The target is a bacterial MaoC family dehydratase: MNVKRINDFKIGDKEFFSKTISESDVYLYAGVTGDLAPHHVNADYAKGTRFQERIAHGLLIAGVMSSALTKLVAPGAVTLSHEVFFLAPVYFGDTVYAEVEVKEVDLEKRVLIIRTVVRNQNGVMVLDGSAVEKFPKAAREEKDAR

The starting binder is a 68-residue minibinder: MILGVEVRYRNENGDEEVITASVEIDDDDDDDDDDVAEAWLELIRIANRLQNRIDGPVRIRFYREEDN

The predicted pose of the binder on its target:
């Protein structure tokens, strides 16, 4: 198993993930979370909203973005926090492009600060955020130090 | 261990509002992985409900804090 360590990273390291958001994705998320708000699941209702169509849950998009975060830091990292700012709606059929980039490396605290961004197919930023990932010492490293 | 969520948004007056929820988990127990997963799901549900009621930009922060 290739466990990642804090020393494996530098500022500017990036990972990417993209996916088209389907009706199935949204309804599966709604079922799992219980979030059945009508602007997500009722097309007739959504016509009357400022969105004019059904939209994906913001946190579904954050979950999709976490695929890029996982590529970057797993296995080995424990997420201490993830802050996301939702900037624009994502509609059914939109394609989202996630990019995560190491902005800070703290070797003493064994922590990365990672910017997390998602854009749609038109280049519109739909999500901007920041993740804090900690790389605790592995049990194997502790044994070798004894 | 504490798992939490903060939801930040601006109200009708332009003032920033912050709503926080958290779950404390005893991580000395062997079955704390199930407790952690259940806690995150509940925090996600809270965040979803708040986001659905907020008109405009929302910032959501999930976090964990160790006991030490």
């Amino acid at each position: 198993m290739n466990v990642k360590r804090i020393n494996d990273f530098k500022i500017g390291d990036k990972e990417f993930f993209s996916k088209t958001i389907s009706e199935s994705d949204v309804y599966l998320y709604a079922g799992v979370t219980g979030d059945l708000a009508p602007h997500h699941v009722n097309a007739d209702y959504a016509k009357g909203t400022r969105f004019q169509e059904r939209i994906a849950h913001g946190l579904l998009i954050a979950g999709v973005m976490s695929s890029a975060l996982t590529k970057l830091v797993a296995p080995g990292a424990v997420t201490l926090s993830h802050e996301v700012f939702f900037l624009a709606p994502v509609y059914f059929g939109d394609t989202v492009y996630a990019e995560v980039e190491v902005k800070e490396v703290d070797l003493e605290k064994r922590v990365l600060i990672i910017r997390t961004v998602v854009r749609n197919q038109n280049g519109v930023m739909v999500l901007d955020g920041s993740a804090v990932e900690k790389f605790p010492k592995a049990a194997r490293e502790e044994k070798d130090a004894r | 261990m504490i798992l939490g969520v903060e939801v930040r948004y601006r109200n009708e007056n332009g003032d920033e509002e912050v709503i926080t929820a958290s779950v404390e988990i005893d991580d000395d127990d062997d079955d704390d992985d199930d407790d952690v997963a259940e806690a995150w799901l509940e925090l996600i549900r809270i965040a979803n409900r708040l986001q659905n009621r907020i008109d405009g930009p929302v910032r959501i922060r999930f976090y964990r804090e160790e006991d030490n």

The site has two parts. One is a stretch of target strand, V78 to F86, which pairs with the binder's third strand. The other is a patch of helices and loops, including Y29, T33, D35, H39 and H40, which faces the binder's helix. Every structure and binding effect described here is predicted by computation, not measured. Each step alters the baseline, the best binder so far.

The first step is Q51F/R61H/F62Y. Helix residue Q51 rests on target F86, while on the third strand R61 lies against target E83, and F62 covers target L59 and shares a backbone hydrogen bond with H82. Put simply, the trio is predicted to make the binder stick far less tightly. No reliable complex emerges. A hydroxyl beside nonpolar L59 could be costly, but the three effects cannot be separated.

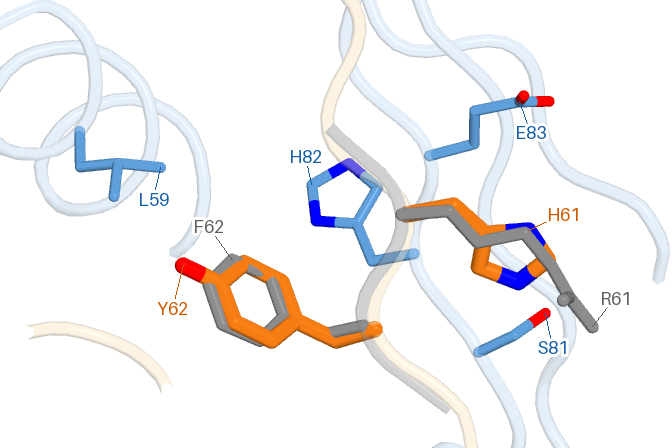
F62Y and R61H overlaid on the earlier pose near L59, S81, H82 and E83, with old side chains gray, new ones orange and target residues blue. In every panel, a dashed line is a polar contact in that particular model; the text follows the consensus of the predictions, so the two can differ.

V58M/R59I/F62I alters the same strand. V58 pairs its backbone with target F86, R59 lies across target E83 and F85 and forms a salt bridge to E83, and F62 covers target L59. With these included, the binder is expected to underperform the baseline. Its placement becomes uncertain, possibly because it loses both a charge pair and an aromatic ring.

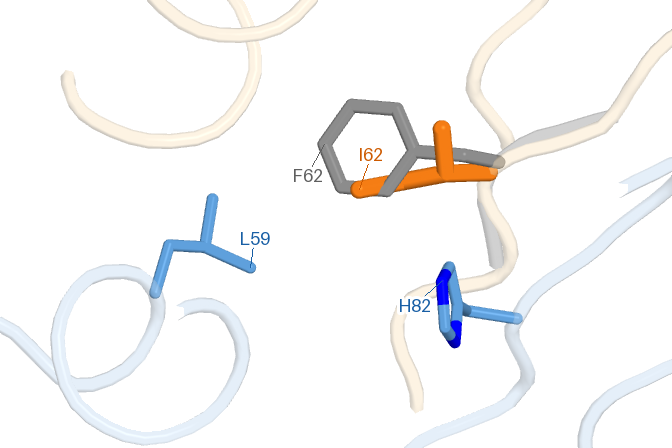
F62I beside target L59 and H82.

R64Q changes a strand residue that lies over target V78 and L80 and bonds to the L80 backbone. The substitution weakens predicted binding. Glutamine keeps both interactions with L80 but loses V78, suggesting that arginine's reach matters here.

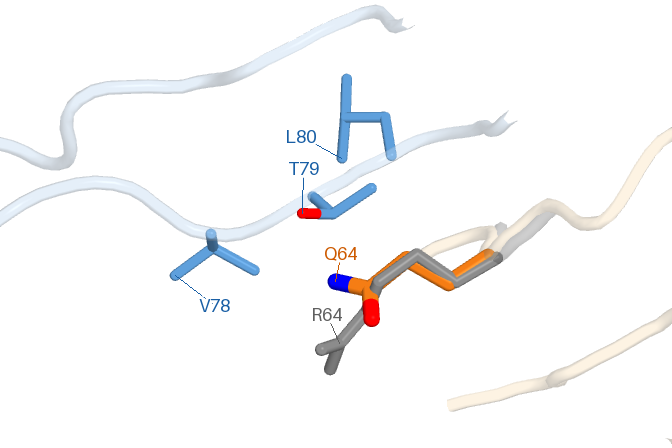
R64Q with target V78, T79 and L80.

P57A replaces a loop proline resting on target F85. The modelled binder sticks just as before. Alanine makes no lasting contact, so the proline's contact appears dispensable.

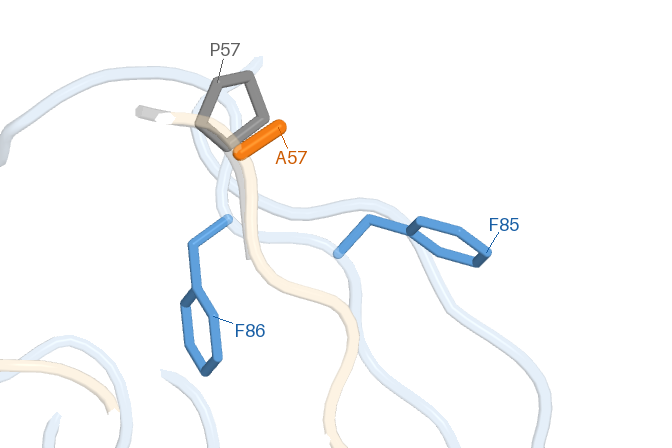
P57A near target F85 and F86.

A47P falls in the helix, where alanine only grazes target L59. As long as it is present, the binder is predicted to fall far behind the baseline. No dependable pose is found. Proline lacks the amide hydrogen needed for helical hydrogen bonding and probably distorts the helix.

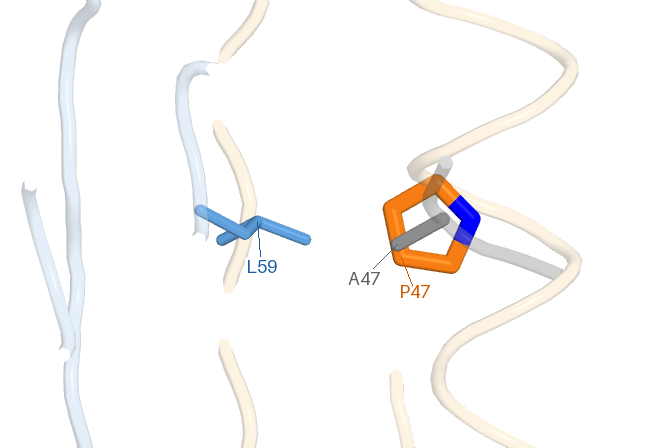
A47P next to target L59.

In N48S/R49I/R61K, helix residue N48 hydrogen-bonds to target Y29 and lies against Y29 and D35, R49 has no regular partner, and R61 rests on target E83. The combination improves computed binding and becomes the baseline. S48 keeps the old contacts and adds a hydrogen bond to target D35, I49 settles against that same aspartate, and K61 stays on E83. A closer fit around D35 is a plausible cause, though no single substitution can be credited.

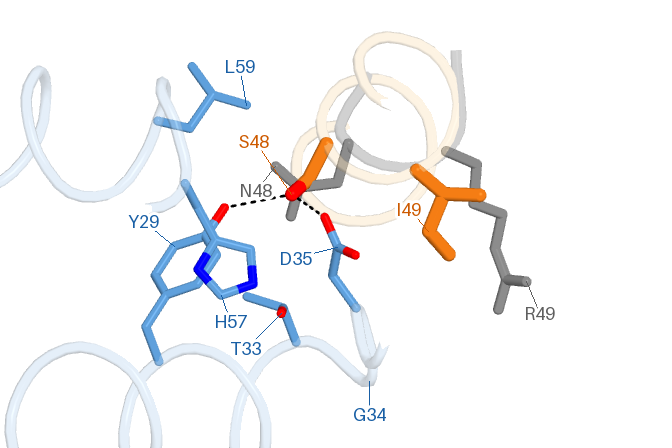
N48S and R49I among target Y29, T33, G34 and D35.

S48P/I49K/K61R revisits those positions, where S48 bonds to target Y29 and D35, I49 leans on D35 and K61 on E83. The binder is predicted to hold on much more weakly, and it has no trustworthy pose. Arginine at 61 was compatible with the starting complex, so suspicion falls mainly on proline, which removes the serine hydroxyl and interrupts the helix.

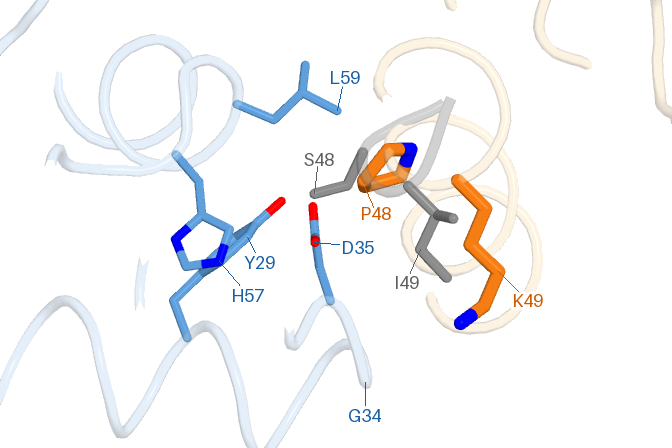
S48P and I49K near target Y29, G34 and D35.

Q51H acts alone on the helix position that touches target F86. With histidine there, the binder is expected to outbind the baseline, and the substitution is kept. The partner is still F86. A flat imidazole may simply fit the phenyl ring better than a flexible amide does.

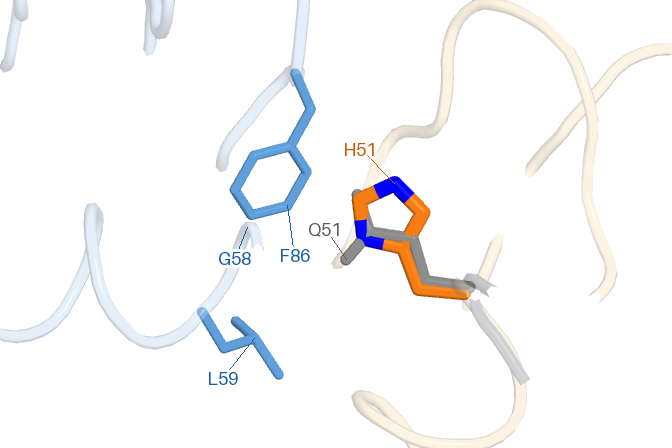
Q51H with target G58, L59 and F86.

L41S/R45L/S48H runs along the helix. L41 brushes target V32, R45 lies on target T33 and hydrogen-bonds to the backbone there, and S48 bonds to Y29 and D35. The set sharply weakens predicted binding. H48 keeps both bonds and also reaches target T33, H57 and L59, but S41 loses touch, L45 only skims T33 and G34, and I49 leaves D35. Losing arginine's hydrogen bonding, or crowding by histidine, may outweigh the added contacts.

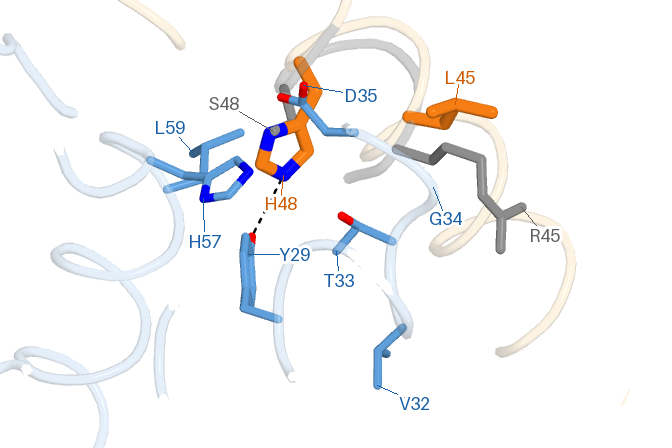
S48H and R45L facing target Y29, V32, T33 and D35.

D15E/I19V/T20V changes three residues of the second strand, none in steady contact with the target. In short, the computed grip stays about the same. The replacements are conservative and likewise stay clear of the interface.

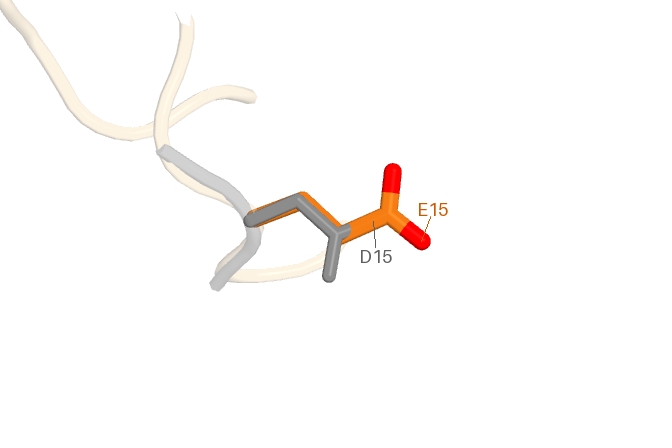
D15E, with no target residue close enough to draw.

I60P lies midway along the third strand, where isoleucine nestles against target L59 and F86 and pairs its backbone with V84. A binder carrying it is predicted to do far worse than the baseline. No convincing complex forms, probably because proline cannot donate a backbone hydrogen bond and fits poorly in a paired strand.

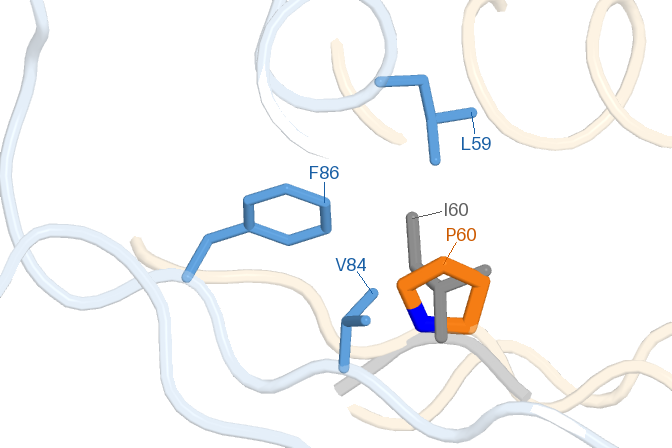
I60P overlaid on the earlier pose, beside target L59, V84 and F86.

In I44A/R59V/E66I, helix residue I44 lightly touches target Y29, T33 and L59, R59 covers target E83 and F85 and makes its salt bridge, and loop residue E66 has no partner. Together they greatly weaken modelled binding. A44 grazes only L59, V59 keeps the packing without the charge pair, and I66 meets target L80. Elsewhere, binder R8 bridges to E83 and L41 settles on V32, while S48 loses Y29 and P57 loses F85. The helix seems to shift, perhaps for want of I44's bulk, and the new contacts apparently do not compensate.

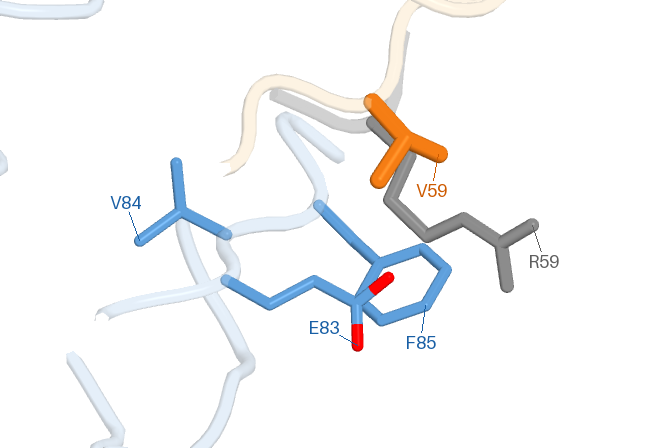
R59V against target E83, V84 and F85.

H51F/Y63G/R64M replaces the histidine on target F86, a tyrosine that skims target L80 and S81, and the arginine spanning V78 and L80. The binder is predicted to stick far less tightly, and its position cannot be assigned with confidence. Glycine may loosen the strand, and replacing R64 was already costly once. Phenylalanine at 51 has now appeared in two unfavorable sets, though never alone.

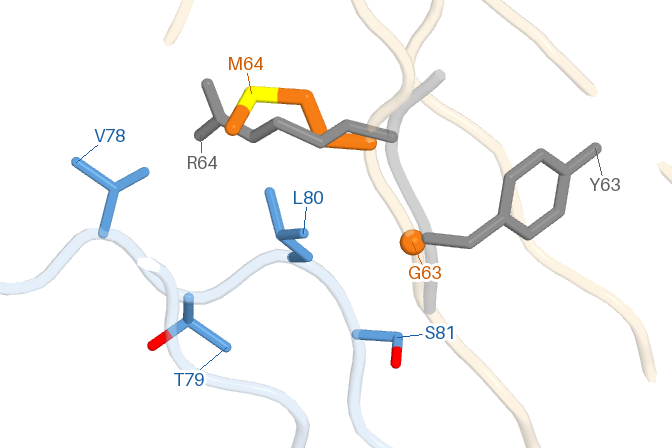
R64M and Y63G along target V78, T79, L80 and S81.

D67S changes a loop residue near the C terminus that has no steady partner. With it, the binder is expected to track the baseline closely. Serine finds no partner either, so this charge seems to matter little.

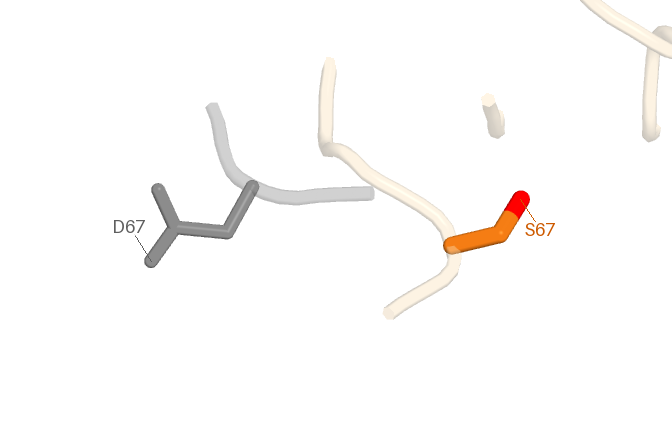
D67S with the old binder overlaid on the new pose and no target residue near enough to draw.

W40E/N52S/D67S combines that substitution with two in the helix. W40, like D67, makes no lasting contact, whereas N52 hydrogen-bonds to target D35, H39 and H40 and lies against A37 and H39. The set improves predicted binding and is carried forward. S52 keeps only the bonds to D35 and H40, E40 and S67 remain off the interface, and P57 leaves F85. These contacts do not explain the gain. Since D67S alone was neutral, it probably comes from the smaller residue at 52, the polar one at 40, or both.

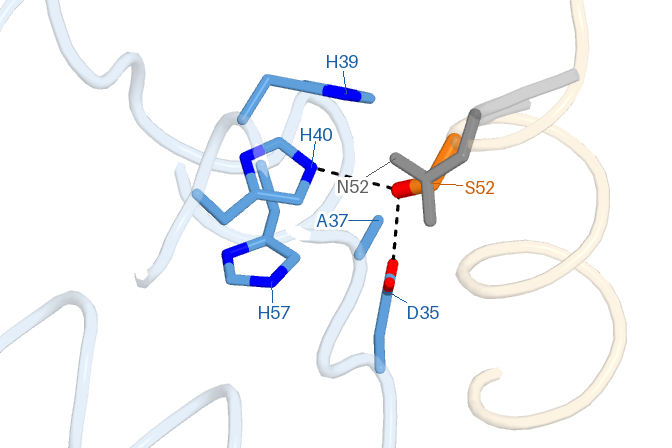
N52S among target D35, A37, H39 and H40.

Y63F removes the hydroxyl from a ring that just reaches target L80 and S81. The modelled binder holds on as before. Phenylalanine makes the same glancing contacts, suggesting that the hydroxyl adds little.

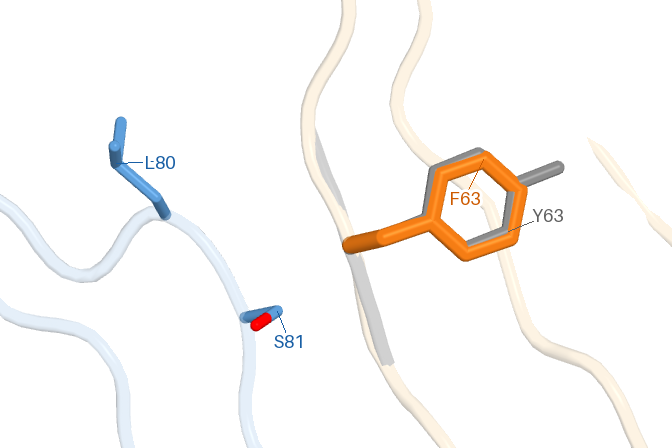
Y63F near target L80 and S81.

E6I/D35R/Y63F repeats that change at the lightly touching tyrosine and alters the binder's own E6, in the first strand, and D35, in the helix, neither of which engages the target. With all three, the binder is expected to keep pace with the baseline. F63 again skims L80 and S81, while I6 and R35 gain no partner, which may be why even a charge reversal is tolerated.

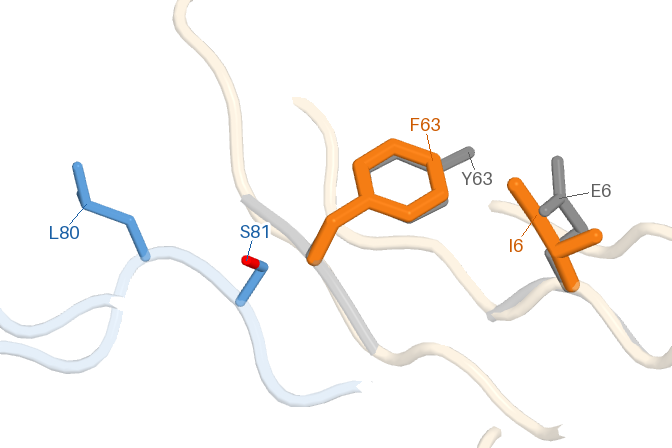
Y63F and E6I, with target L80 and S81.

D27P/E38A/E65I removes acidic residues from a loop, the helix and the third strand, all without regular target contacts. It has no appreciable effect on predicted binding. The new residues also stay clear, and R64 loses a hydrogen bond to the target T79 backbone at no evident cost. This proline is probably tolerated because it sits in a loop away from the site.

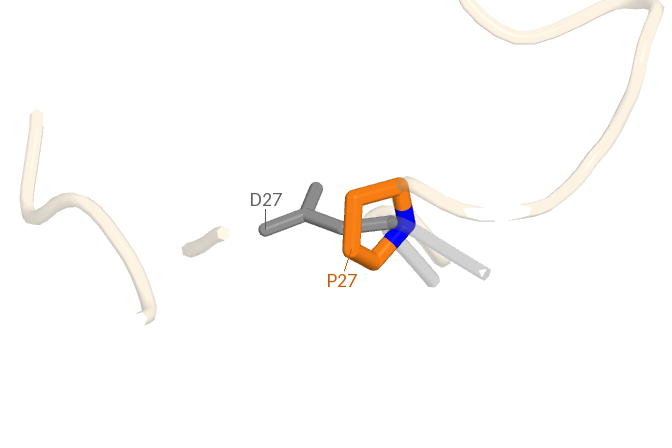
D27P, with no target residue in range.

S22T adds a methyl group to a second-strand residue outside the interface. Put simply, the binder is predicted to stick just as well as before. T22 makes no contact, and Y63 settles onto target S81 without apparent benefit.

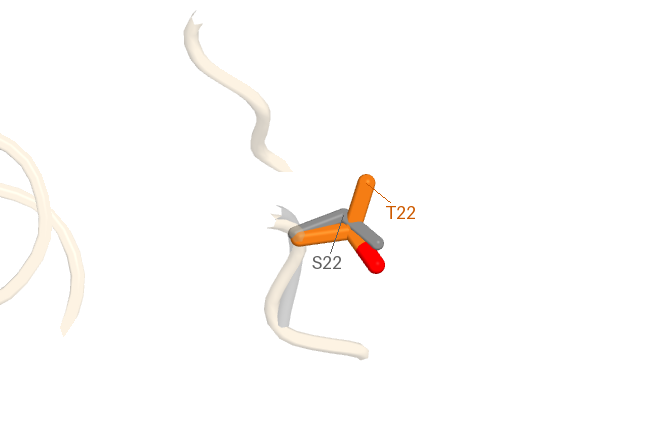
S22T, with no target residue close enough to show.

The best design carries W40E/N48S/R49I/Q51H/N52S/R61K/D67S. It has a confidently modelled interface and is predicted to bind far better than the starting binder. Its sequence is: MILGVEVRYRNENGDEEVITASVEIDDDDDDDDDDVAEAELELIRIASILHSRIDGPVRIKFYREESN

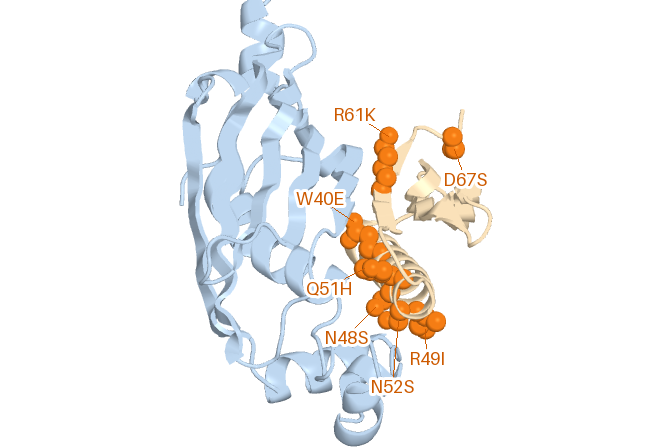
The final complex, with the target pale blue, the binder pale orange and side chains that differ from the start as orange spheres.

For this target, the predictions favor an unbroken binder strand whose positions 58, 60, 62 and 64 pair with the backbone of target F86, V84, H82 and L80. Nonpolar I60 and F62 cover target L59, positively charged R59 and K61 face E83, and a long arginine at 64 spans V78 and L80. On the helix, they favor histidine at 51 against target F86, the clearest single gain. The best design also has small hydrogen-bonding serines at 48 and 52 around target D35, isoleucine at 49 beside it, and arginine at 45 on the T33 backbone, although these were only varied in groups.

The predictions argue against proline in the contacting helix or paired strand and against exchanging R64 for glutamine. Less certainly, they disfavor phenylalanine at 51, shrinking I44, and replacing R45, R59 or F62. Positions away from the site mostly tolerate change, and extra contacts alone do not ensure tighter predicted binding.